How can a helical binder grip a surface where a few nonpolar side chains lie among acids, arginines and loop backbone? Covering such a site displaces water from polar groups, which then need new partners. The target is a DUF3052 family protein from Parenemella sanctibonifatiensis, and the binder is an 81-residue minibinder. All structures and binding changes here come from computation, with nothing measured at the bench.

Target sequence: MTQPVADQMNIRRGDRLWIHATEGVRADIAEDIADGVELVDGAEGATVVCVALRAKADFDQLFANHSDKLPHFRAVWLAYPRGSRAGLDEETLGDLLETRGWKLGGHVAIDDLWSAVEALQA

Starting binder: NHSERTENEYERFYRRLKMMFIFLLELYQEIQRQLEQAKASEKANTGEIKILQKILIILKKILDFLEAMKAALKKARKKAQ

The two are predicted to dock like this:
Amino acid sequence: MTQPVADQMNIRRGDRLWIHATEGVRADIAEDIADGVELVDGAEGATVVCVALRAKADFDQLFANHSDKLPHFRAVWLAYPRGSRAGLDEETLGDLLETRGWKLGGHVAIDDLWSAVEALQA
Amino acid sequence: NHSERTENEYERFYRRLKMMFIFLLELYQEIQRQLEQAKASEKANTGEIKILQKILIILKKILDFLEAMKAALKKARKKAQ
Repeated sequence: MTQPVADQMNIRRGDRLWIHATEGVRADIAEDIADGVELVDGAEGATVVCVALRAKADFDQLFANHSDKLPHFRAVWLAYPRGSRAGLDEETLGDLLETRGWKLGGHVAIDDLWSAVEALQA
Repeated sequence: NHSERTENEYERFYRRLKMMFIFLLELYQEIQRQLEQAKASEKANTGEIKILQKILIILKKILDFLEAMKAALKKARKKAQ
């Protein structure tokens, strides 16, 4: 039996979840999500954030624009599409995070195209 | 049988959408690389940079559309089951 994606991301009662991603990714994360989790429309008041990245430049922009906010979330998840030859993958995101003083946490398959890694402040 | 054939048709269309997404995603990533090169150029051309930025906006919209189509197809497959 496959756990709901949100459960695998350790999202639970009391969390305020901001999913800044595609409609499909949002739907797959929200499927069978636990009661007591509130889906919010932005960073204000969110405890968990999930941000979709398509290229390295998206990672760079996220950290350039929001580095002061990211450490204050209970959890930060970076979603990326799999299968492109020069795209993001878990190893690449780990390397990018380390250059910013962060490190990898968990990894989850959201659906057959998208994965997410947890970003932890070191 | 008919149910198996219908599911195979959904799977084929879904696979084609994913292939289109990956091809366009790779193009998006290549245009991003070209934009970074243009910005780093000793003789930066603001016209070239603006054109590349517009292409990225269009590609992102197409990628988002493909994702919406995949989500709709997934929903239709569940209703048919």

Every substitution is made in the binder, on the current lead.

## Round 1: Y28W

Y28, on the binder's first helix, rests against the target's R54. Y28W sharply lowers predicted affinity and is dropped. Tryptophan reaches both R54 and A55, but the binder's I22 and L25 lose touch with the target's G83 and S84. The larger ring may shift the helix away from that loop.

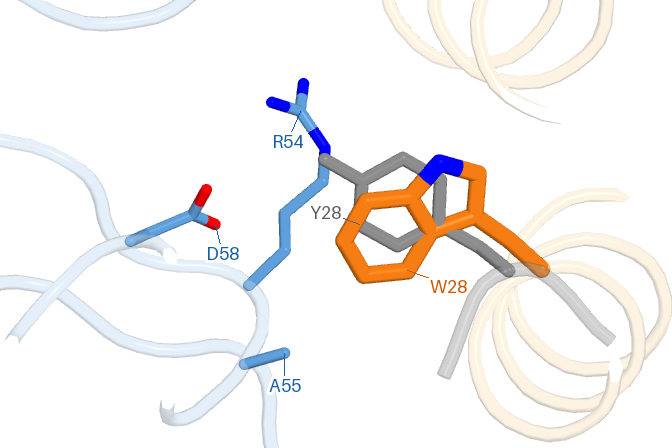
Y28W beside target R54, A55 and D58, with the old side chain gray, the new one orange and target residues blue. These views use one predicted model apiece and draw its polar contacts as dashes; only those that persist from model to model count as bonds in the text.

## Round 2: K60R

K60, on the second helix, lies against the target's R54 despite their like charges. K60R has a neutral influence on predicted binding, so lysine stays. Arginine forms a salt bridge with the target's D58 but remains near R54, and attraction and repulsion may offset each other.

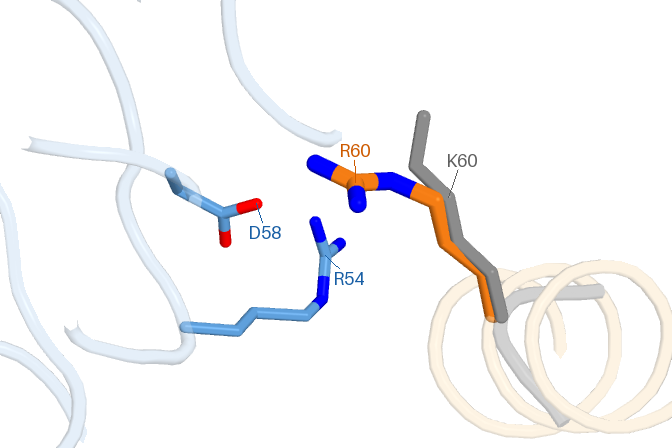
K60R with target R54 and D58.

## Round 3: E67Q

E67, on the second helix, touches and hydrogen-bonds to the target's T22 and W114. The computed verdict on E67Q is strongly detrimental, and it is discarded. The variant cannot be placed reliably. Since glutamine is about the same size, the polar contacts here may depend on a carboxylate.

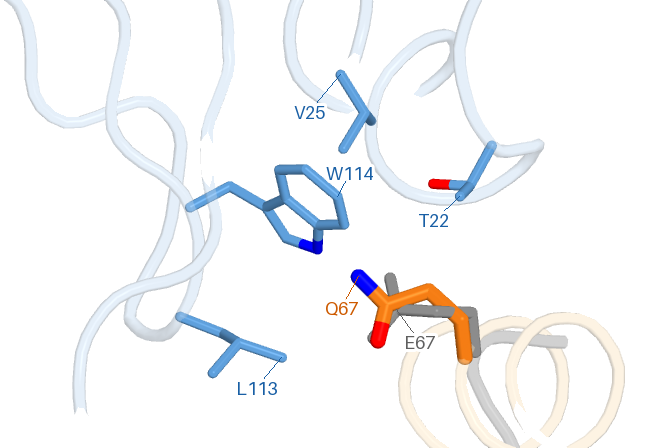
E67Q overlaid on the earlier pose, with target T22, V25, L113 and W114.

## Round 4: Q32S

Q32, on the first helix, contacts the target's A57. In the modelled complex, Q32S binds more favorably and becomes the current lead. Serine only grazes the target's A55 and A57, while the binder's E36 now meets A57. A shorter side chain may let this end of the helix settle closer.

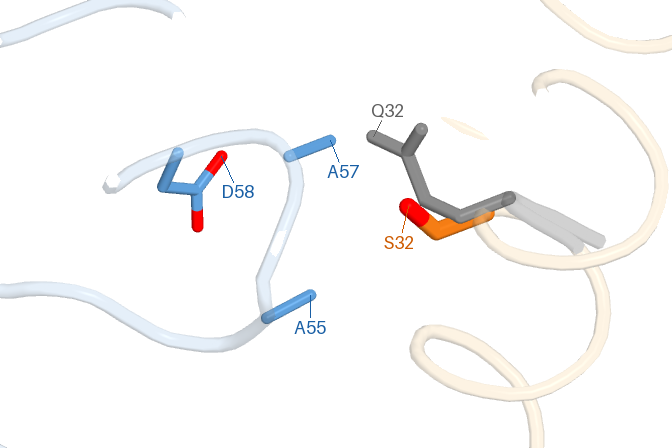
Q32S with target A55, A57 and D58.

## Round 5: K60W, L63S, D64E

All three positions face the target's R54: K60 leans on it, L63 brushes it and D64 forms a salt bridge. Together, the substitutions lower predicted affinity and are set aside. W60 contacts R54 and S63 hydrogen-bonds to it, but E64 loses the bridge, and the binder's I22 and E26 release the target's G83–R85 loop. The missing bridge is a plausible cause, though it is not isolated.

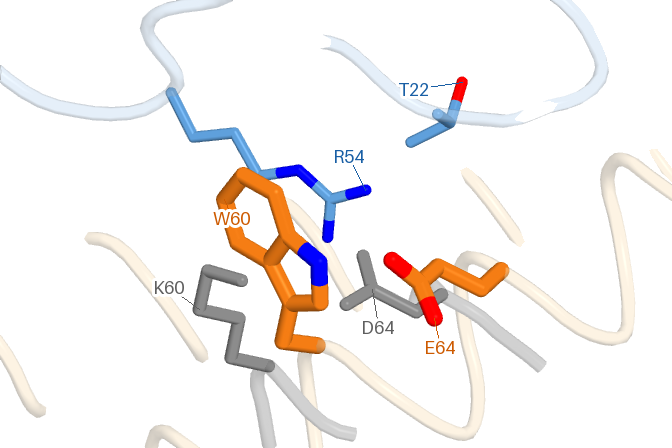
K60W and D64E with target T22 and R54.

## Round 6: L63F, E67P, K74S

L63 skims the target's R54, E67 bonds to T22 and W114, and K74 pairs with D28 and E31. This combination strongly disfavors predicted binding and is not kept. F63 lies against R54, but P67 and S74 find no lasting partners, and contacts with the target's G83–R85 loop disappear. Lost polar interactions and a proline-distorted helix could both contribute.

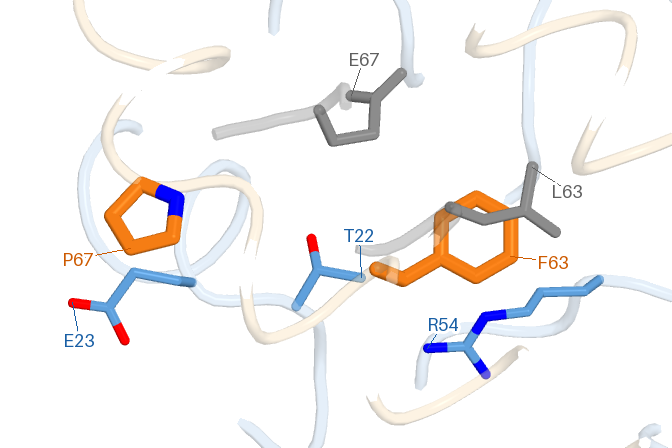
E67P and L63F with target T22, E23 and R54, the old binder overlaid on the new pose.

## Round 7: L25T, K60S, E67F

L25 touches the target's R54, P81 and S84, K60 sits by R54, and E67 bonds to T22 and W114. The computed verdict is beneficial, and all three substitutions enter the current lead.

F67 spreads across the target's G24, V25, D28, L113 and W114. T25 keeps only P81, and S60 removes a positive charge beside R54. The binder's L63 now rests on R54 and its D64 bonds to the target's T22, although I22 leaves G83. Added nonpolar burial and reduced repulsion may both help, but the credit cannot be divided.

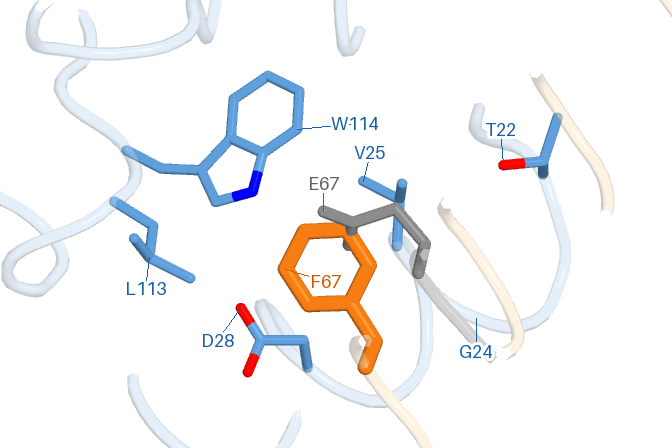
E67F with target T22, G24, V25, D28, L113 and W114.

## Round 8: Q29Y, K39N, D64F

Q29 touches the target's A55 and hydrogen-bonds to S84 and the R54 backbone, while K39 has no regular partner. D64 bonds to the target's T22 and E23–V25 backbone and pairs with R54. The modelled variant binds far less favorably than the current lead and is dropped. No dependable pose emerges. Bulky rings replace two well-connected polar residues, and either could be responsible.

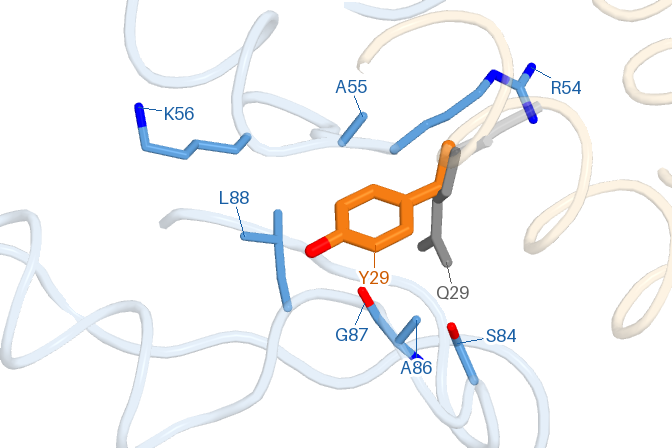
Q29Y overlaid on the earlier pose, with target R54, A55, K56, S84, A86, G87 and L88.

## Round 9: F67D

F67 covers the target patch formed by G24, V25, D28, L113 and W114. F67D leaves predicted affinity about unchanged, and phenylalanine stays. Aspartate hydrogen-bonds to the target's T22, W114 and G24 backbone, though it nears the like-charged D111 and the binder's D64 gives up its bonds to T22 and G24. Polar bonding apparently can stand in for ring burial, so phenylalanine alone may not explain round 7.

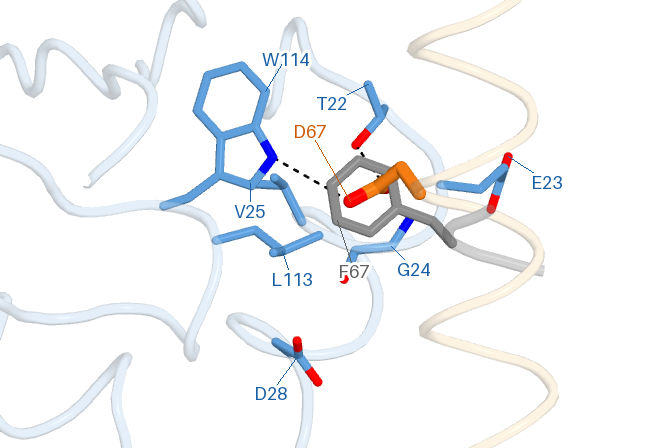
F67D with target T22, E23, G24, V25, D28, L113 and W114.

## Round 10: Y28P

Y28 now lies across the target's R54 and A55. Y28P is predicted to disfavor binding heavily and is discarded. The binder's placement becomes uncertain. Proline removes the ring and a backbone hydrogen-bond donor, probably harming both the contact and the helix.

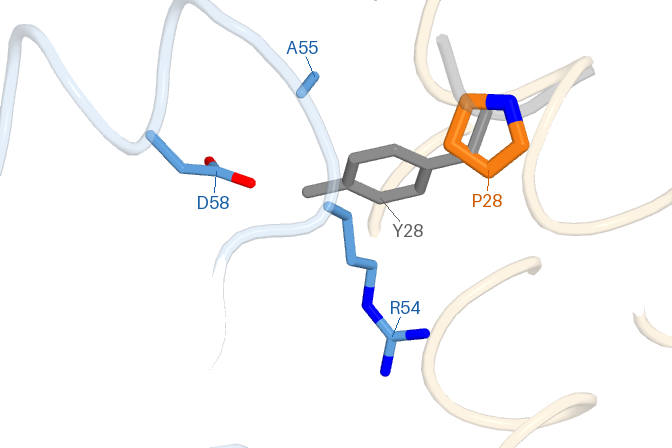
Y28P overlaid on the earlier pose, with target R54, A55 and D58.

## Round 11: K70E

K70, on the second helix, forms salt bridges with the target's D28 and D111 and touches L113. The computed verdict on K70E is severely detrimental, so lysine remains. Glutamate still touches L113 but loses the bridges and approaches the target's D112, while the binder's D64 lets go of T22 and G24. This acidic stretch of the target likely repels the reversed charge.

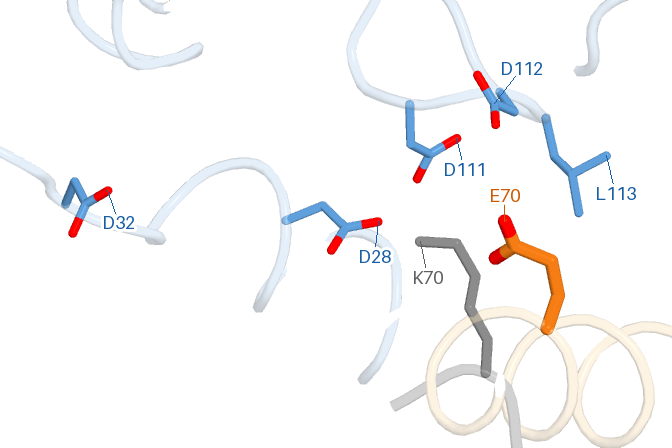
K70E with target D28, D32, D111, D112 and L113.

## Round 12: D64N

D64 links the target's T22, E23–V25 backbone and R54. In the modelled complex, D64N binds less favorably than the current lead and is not adopted. Asparagine keeps only a hydrogen bond to R54. E23–V25 begins a target helix, where free backbone NH groups typically welcome a negative charge, so a neutral amide is probably a poorer partner.

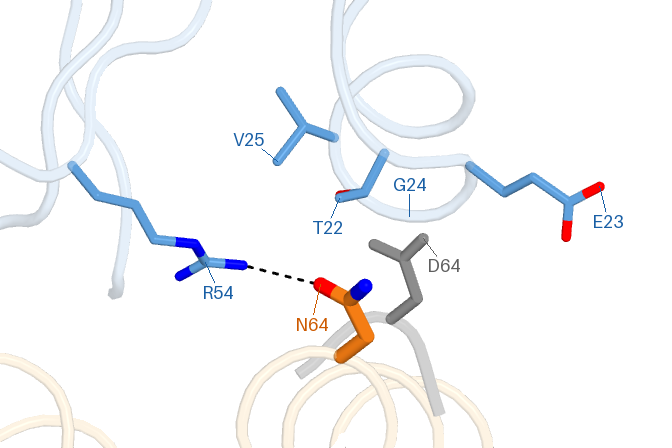
D64N with target T22, E23, G24, V25 and R54.

## Round 13: Y28K, E36D, L63I

Y28 contacts the target's R54 and A55, E36 meets A57, and L63 rests on R54. These substitutions greatly lower predicted affinity and are dropped. The complex has no trustworthy pose. Replacing a ring with a positive charge beside R54 is a reasonable suspect, but the other two changes may share the blame.

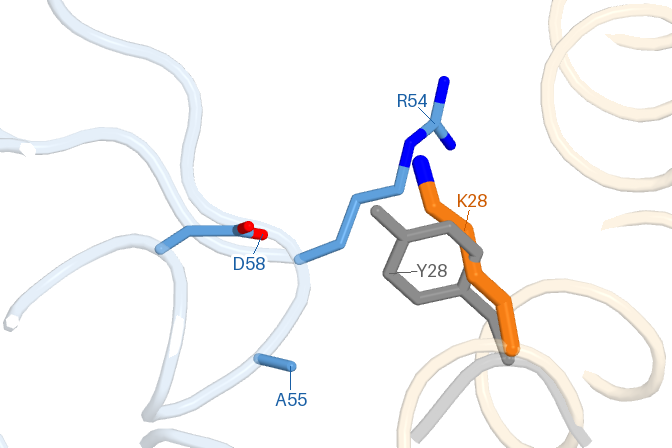
Y28K overlaid on the earlier pose, with target R54, A55 and D58.

## Round 14: Y28F

Y28 sets its ring against the target's R54 and A55. Y28F has little influence on predicted binding, and tyrosine is retained. Phenylalanine makes the same contacts, so the hydroxyl seems dispensable. Taken with tryptophan, proline and lysine, this suggests a preference for a single six-membered ring.

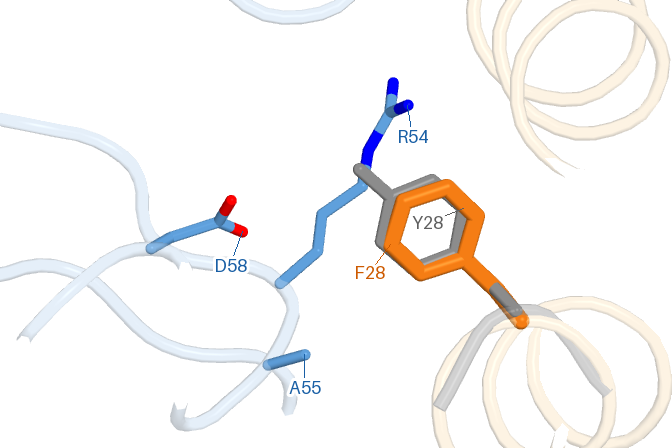
Y28F with target R54, A55 and D58.

## Round 15: F21W, E26R, L63Y

F21 nestles against the target's P81, L113 and W114, E26 touches S84 and bonds to the R85 backbone, and L63 meets R54. The computed verdict is detrimental, and the set is left behind. Y63 extends to the target's V25 and W114, but W21 loses W114, and R26 trades its loop contacts for a like charge near R85. Those losses may outweigh the gain, though none is tested alone.

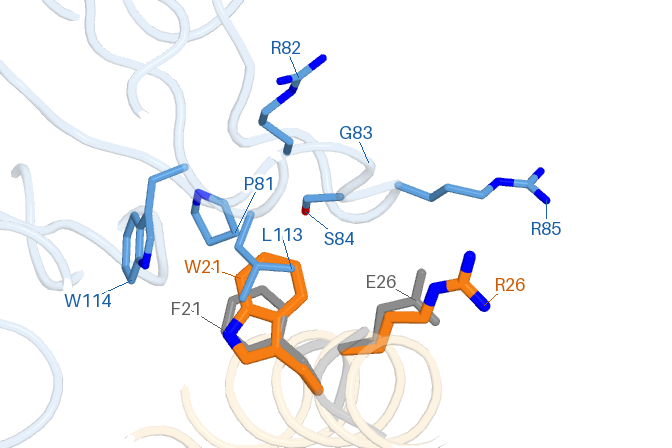
F21W and E26R with target P81, R82, G83, S84, R85, L113 and W114.

## Round 16: K18N

K18, on the first helix, touches the target's D112 and L113 and forms a salt bridge with D112. The modelled K18N variant binds about as favorably as the current lead, which stays in place. Asparagine hydrogen-bonds to D112 and still touches L113, so a neutral polar partner appears sufficient.

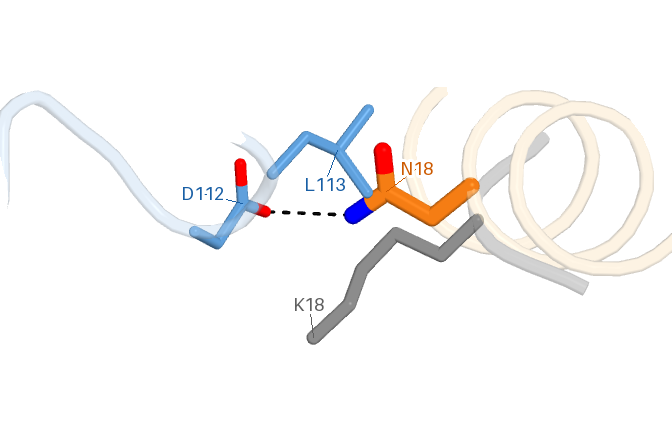
K18N with target D112 and L113.

## Round 17: D64G

D64 sits between the target's R54 and the helix start at T22–V25. D64G cuts predicted affinity steeply and is discarded. The binder finds no well-defined position. Glycine offers no side-chain bonds and tends to loosen helices, which may explain why it costs more than asparagine.

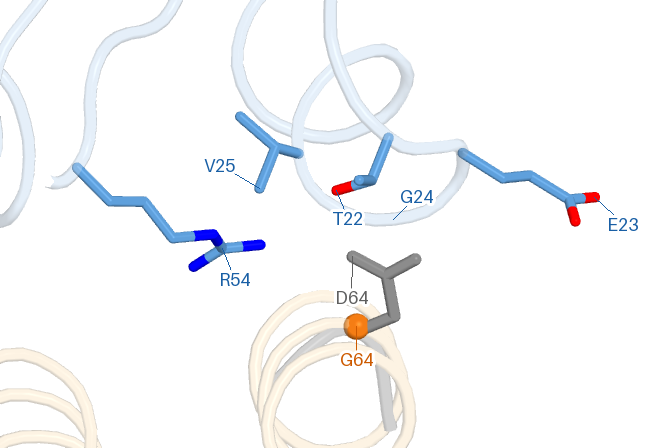
D64G overlaid on the earlier pose, with target T22, E23, G24, V25 and R54.

## Round 18: F67R

F67 lies over the target's G24, V25, D28, L113 and W114. F67R strongly disfavors predicted binding and is not kept. No reliable arrangement is found. Arginine offers neither phenylalanine's nonpolar ring nor the hydrogen-bond acceptors of aspartate and glutamate, so it may suit neither way of occupying this spot.

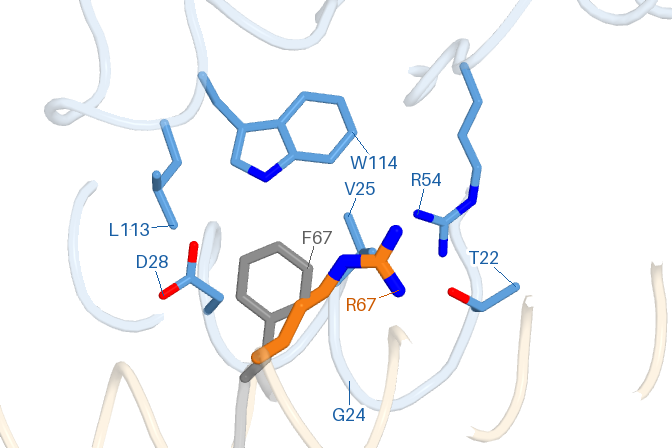
F67R overlaid on the earlier pose, with target T22, G24, V25, D28, R54, L113 and W114.

## Round 19: F13Q

F13, on the first helix, makes no persistent contact with the target. The computed verdict on F13Q is beneficial, and it joins the current lead. Glutamine also stays clear of the target. The binder's I22 regains the target's G83, while K70 loses L113 and K74 loses a salt bridge to D32. These contacts do not explain the gain, which may be indirect.

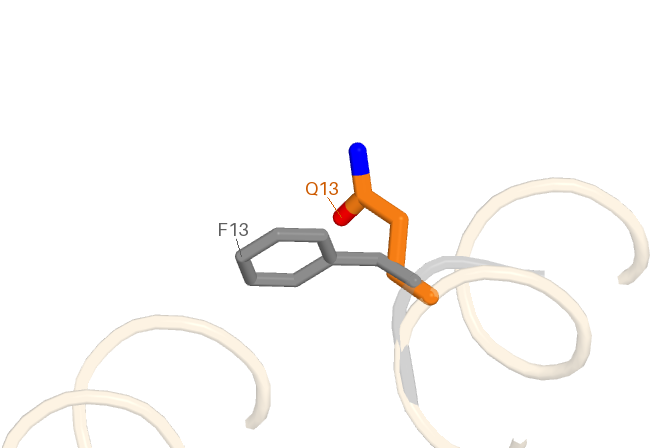
F13Q, with no target residue near enough to be drawn.

## The resulting design

The best design carries F13Q, L25T, Q32S, K60S and E67F. Its interface is modelled with confidence, and its predicted binding is far better than the starting binder's.

Final binder: NHSERTENEYERQYRRLKMMFIFLTELYQEISRQLEQAKASEKANTGEIKILQKILIILSKILDFLFAMKAALKKARKKAQ

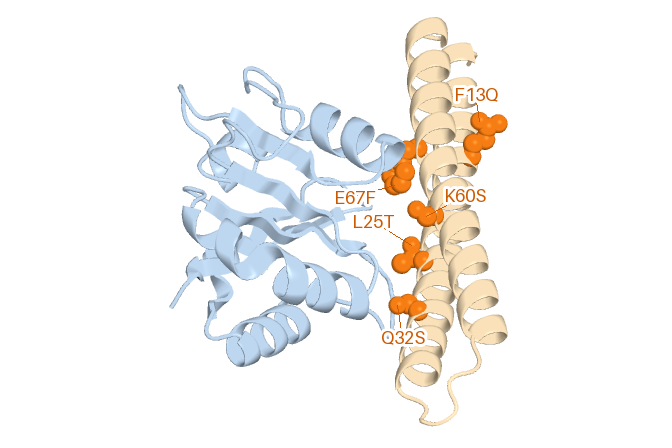
The whole final complex, with the target pale blue, the binder pale orange and side chains that differ from the start as orange spheres.

## What this target wants

On the binder's second helix, the predictions favor aspartate at 64, where it joins the target's T22–V25 helix start to R54, and lysine at 70, facing the target's D28 and D111. Position 67 accepts either phenylalanine, covering the target's V25, L113 and W114, or an acid that bonds to T22 and W114. K74 adds a salt bridge to the target's E31.

On the first helix, they favor tyrosine or phenylalanine at 28 against the target's R54 and A55, a small serine at 32 and glutamine at 13, away from the interface. Lysine or asparagine serves at 18. The binder's F21 covers the target's P81, L113 and W114, while E26 and Q29 hold the loop around S84, and L63 on the second helix rests on R54. These four, like K74 and the retained T25 and S60, have support only from contacts and combined substitutions.

The predictions argue against removing the charge at 64, reversing it at 70, placing glutamine or arginine at 67, putting tryptophan at 28, or introducing proline into the contacting helices.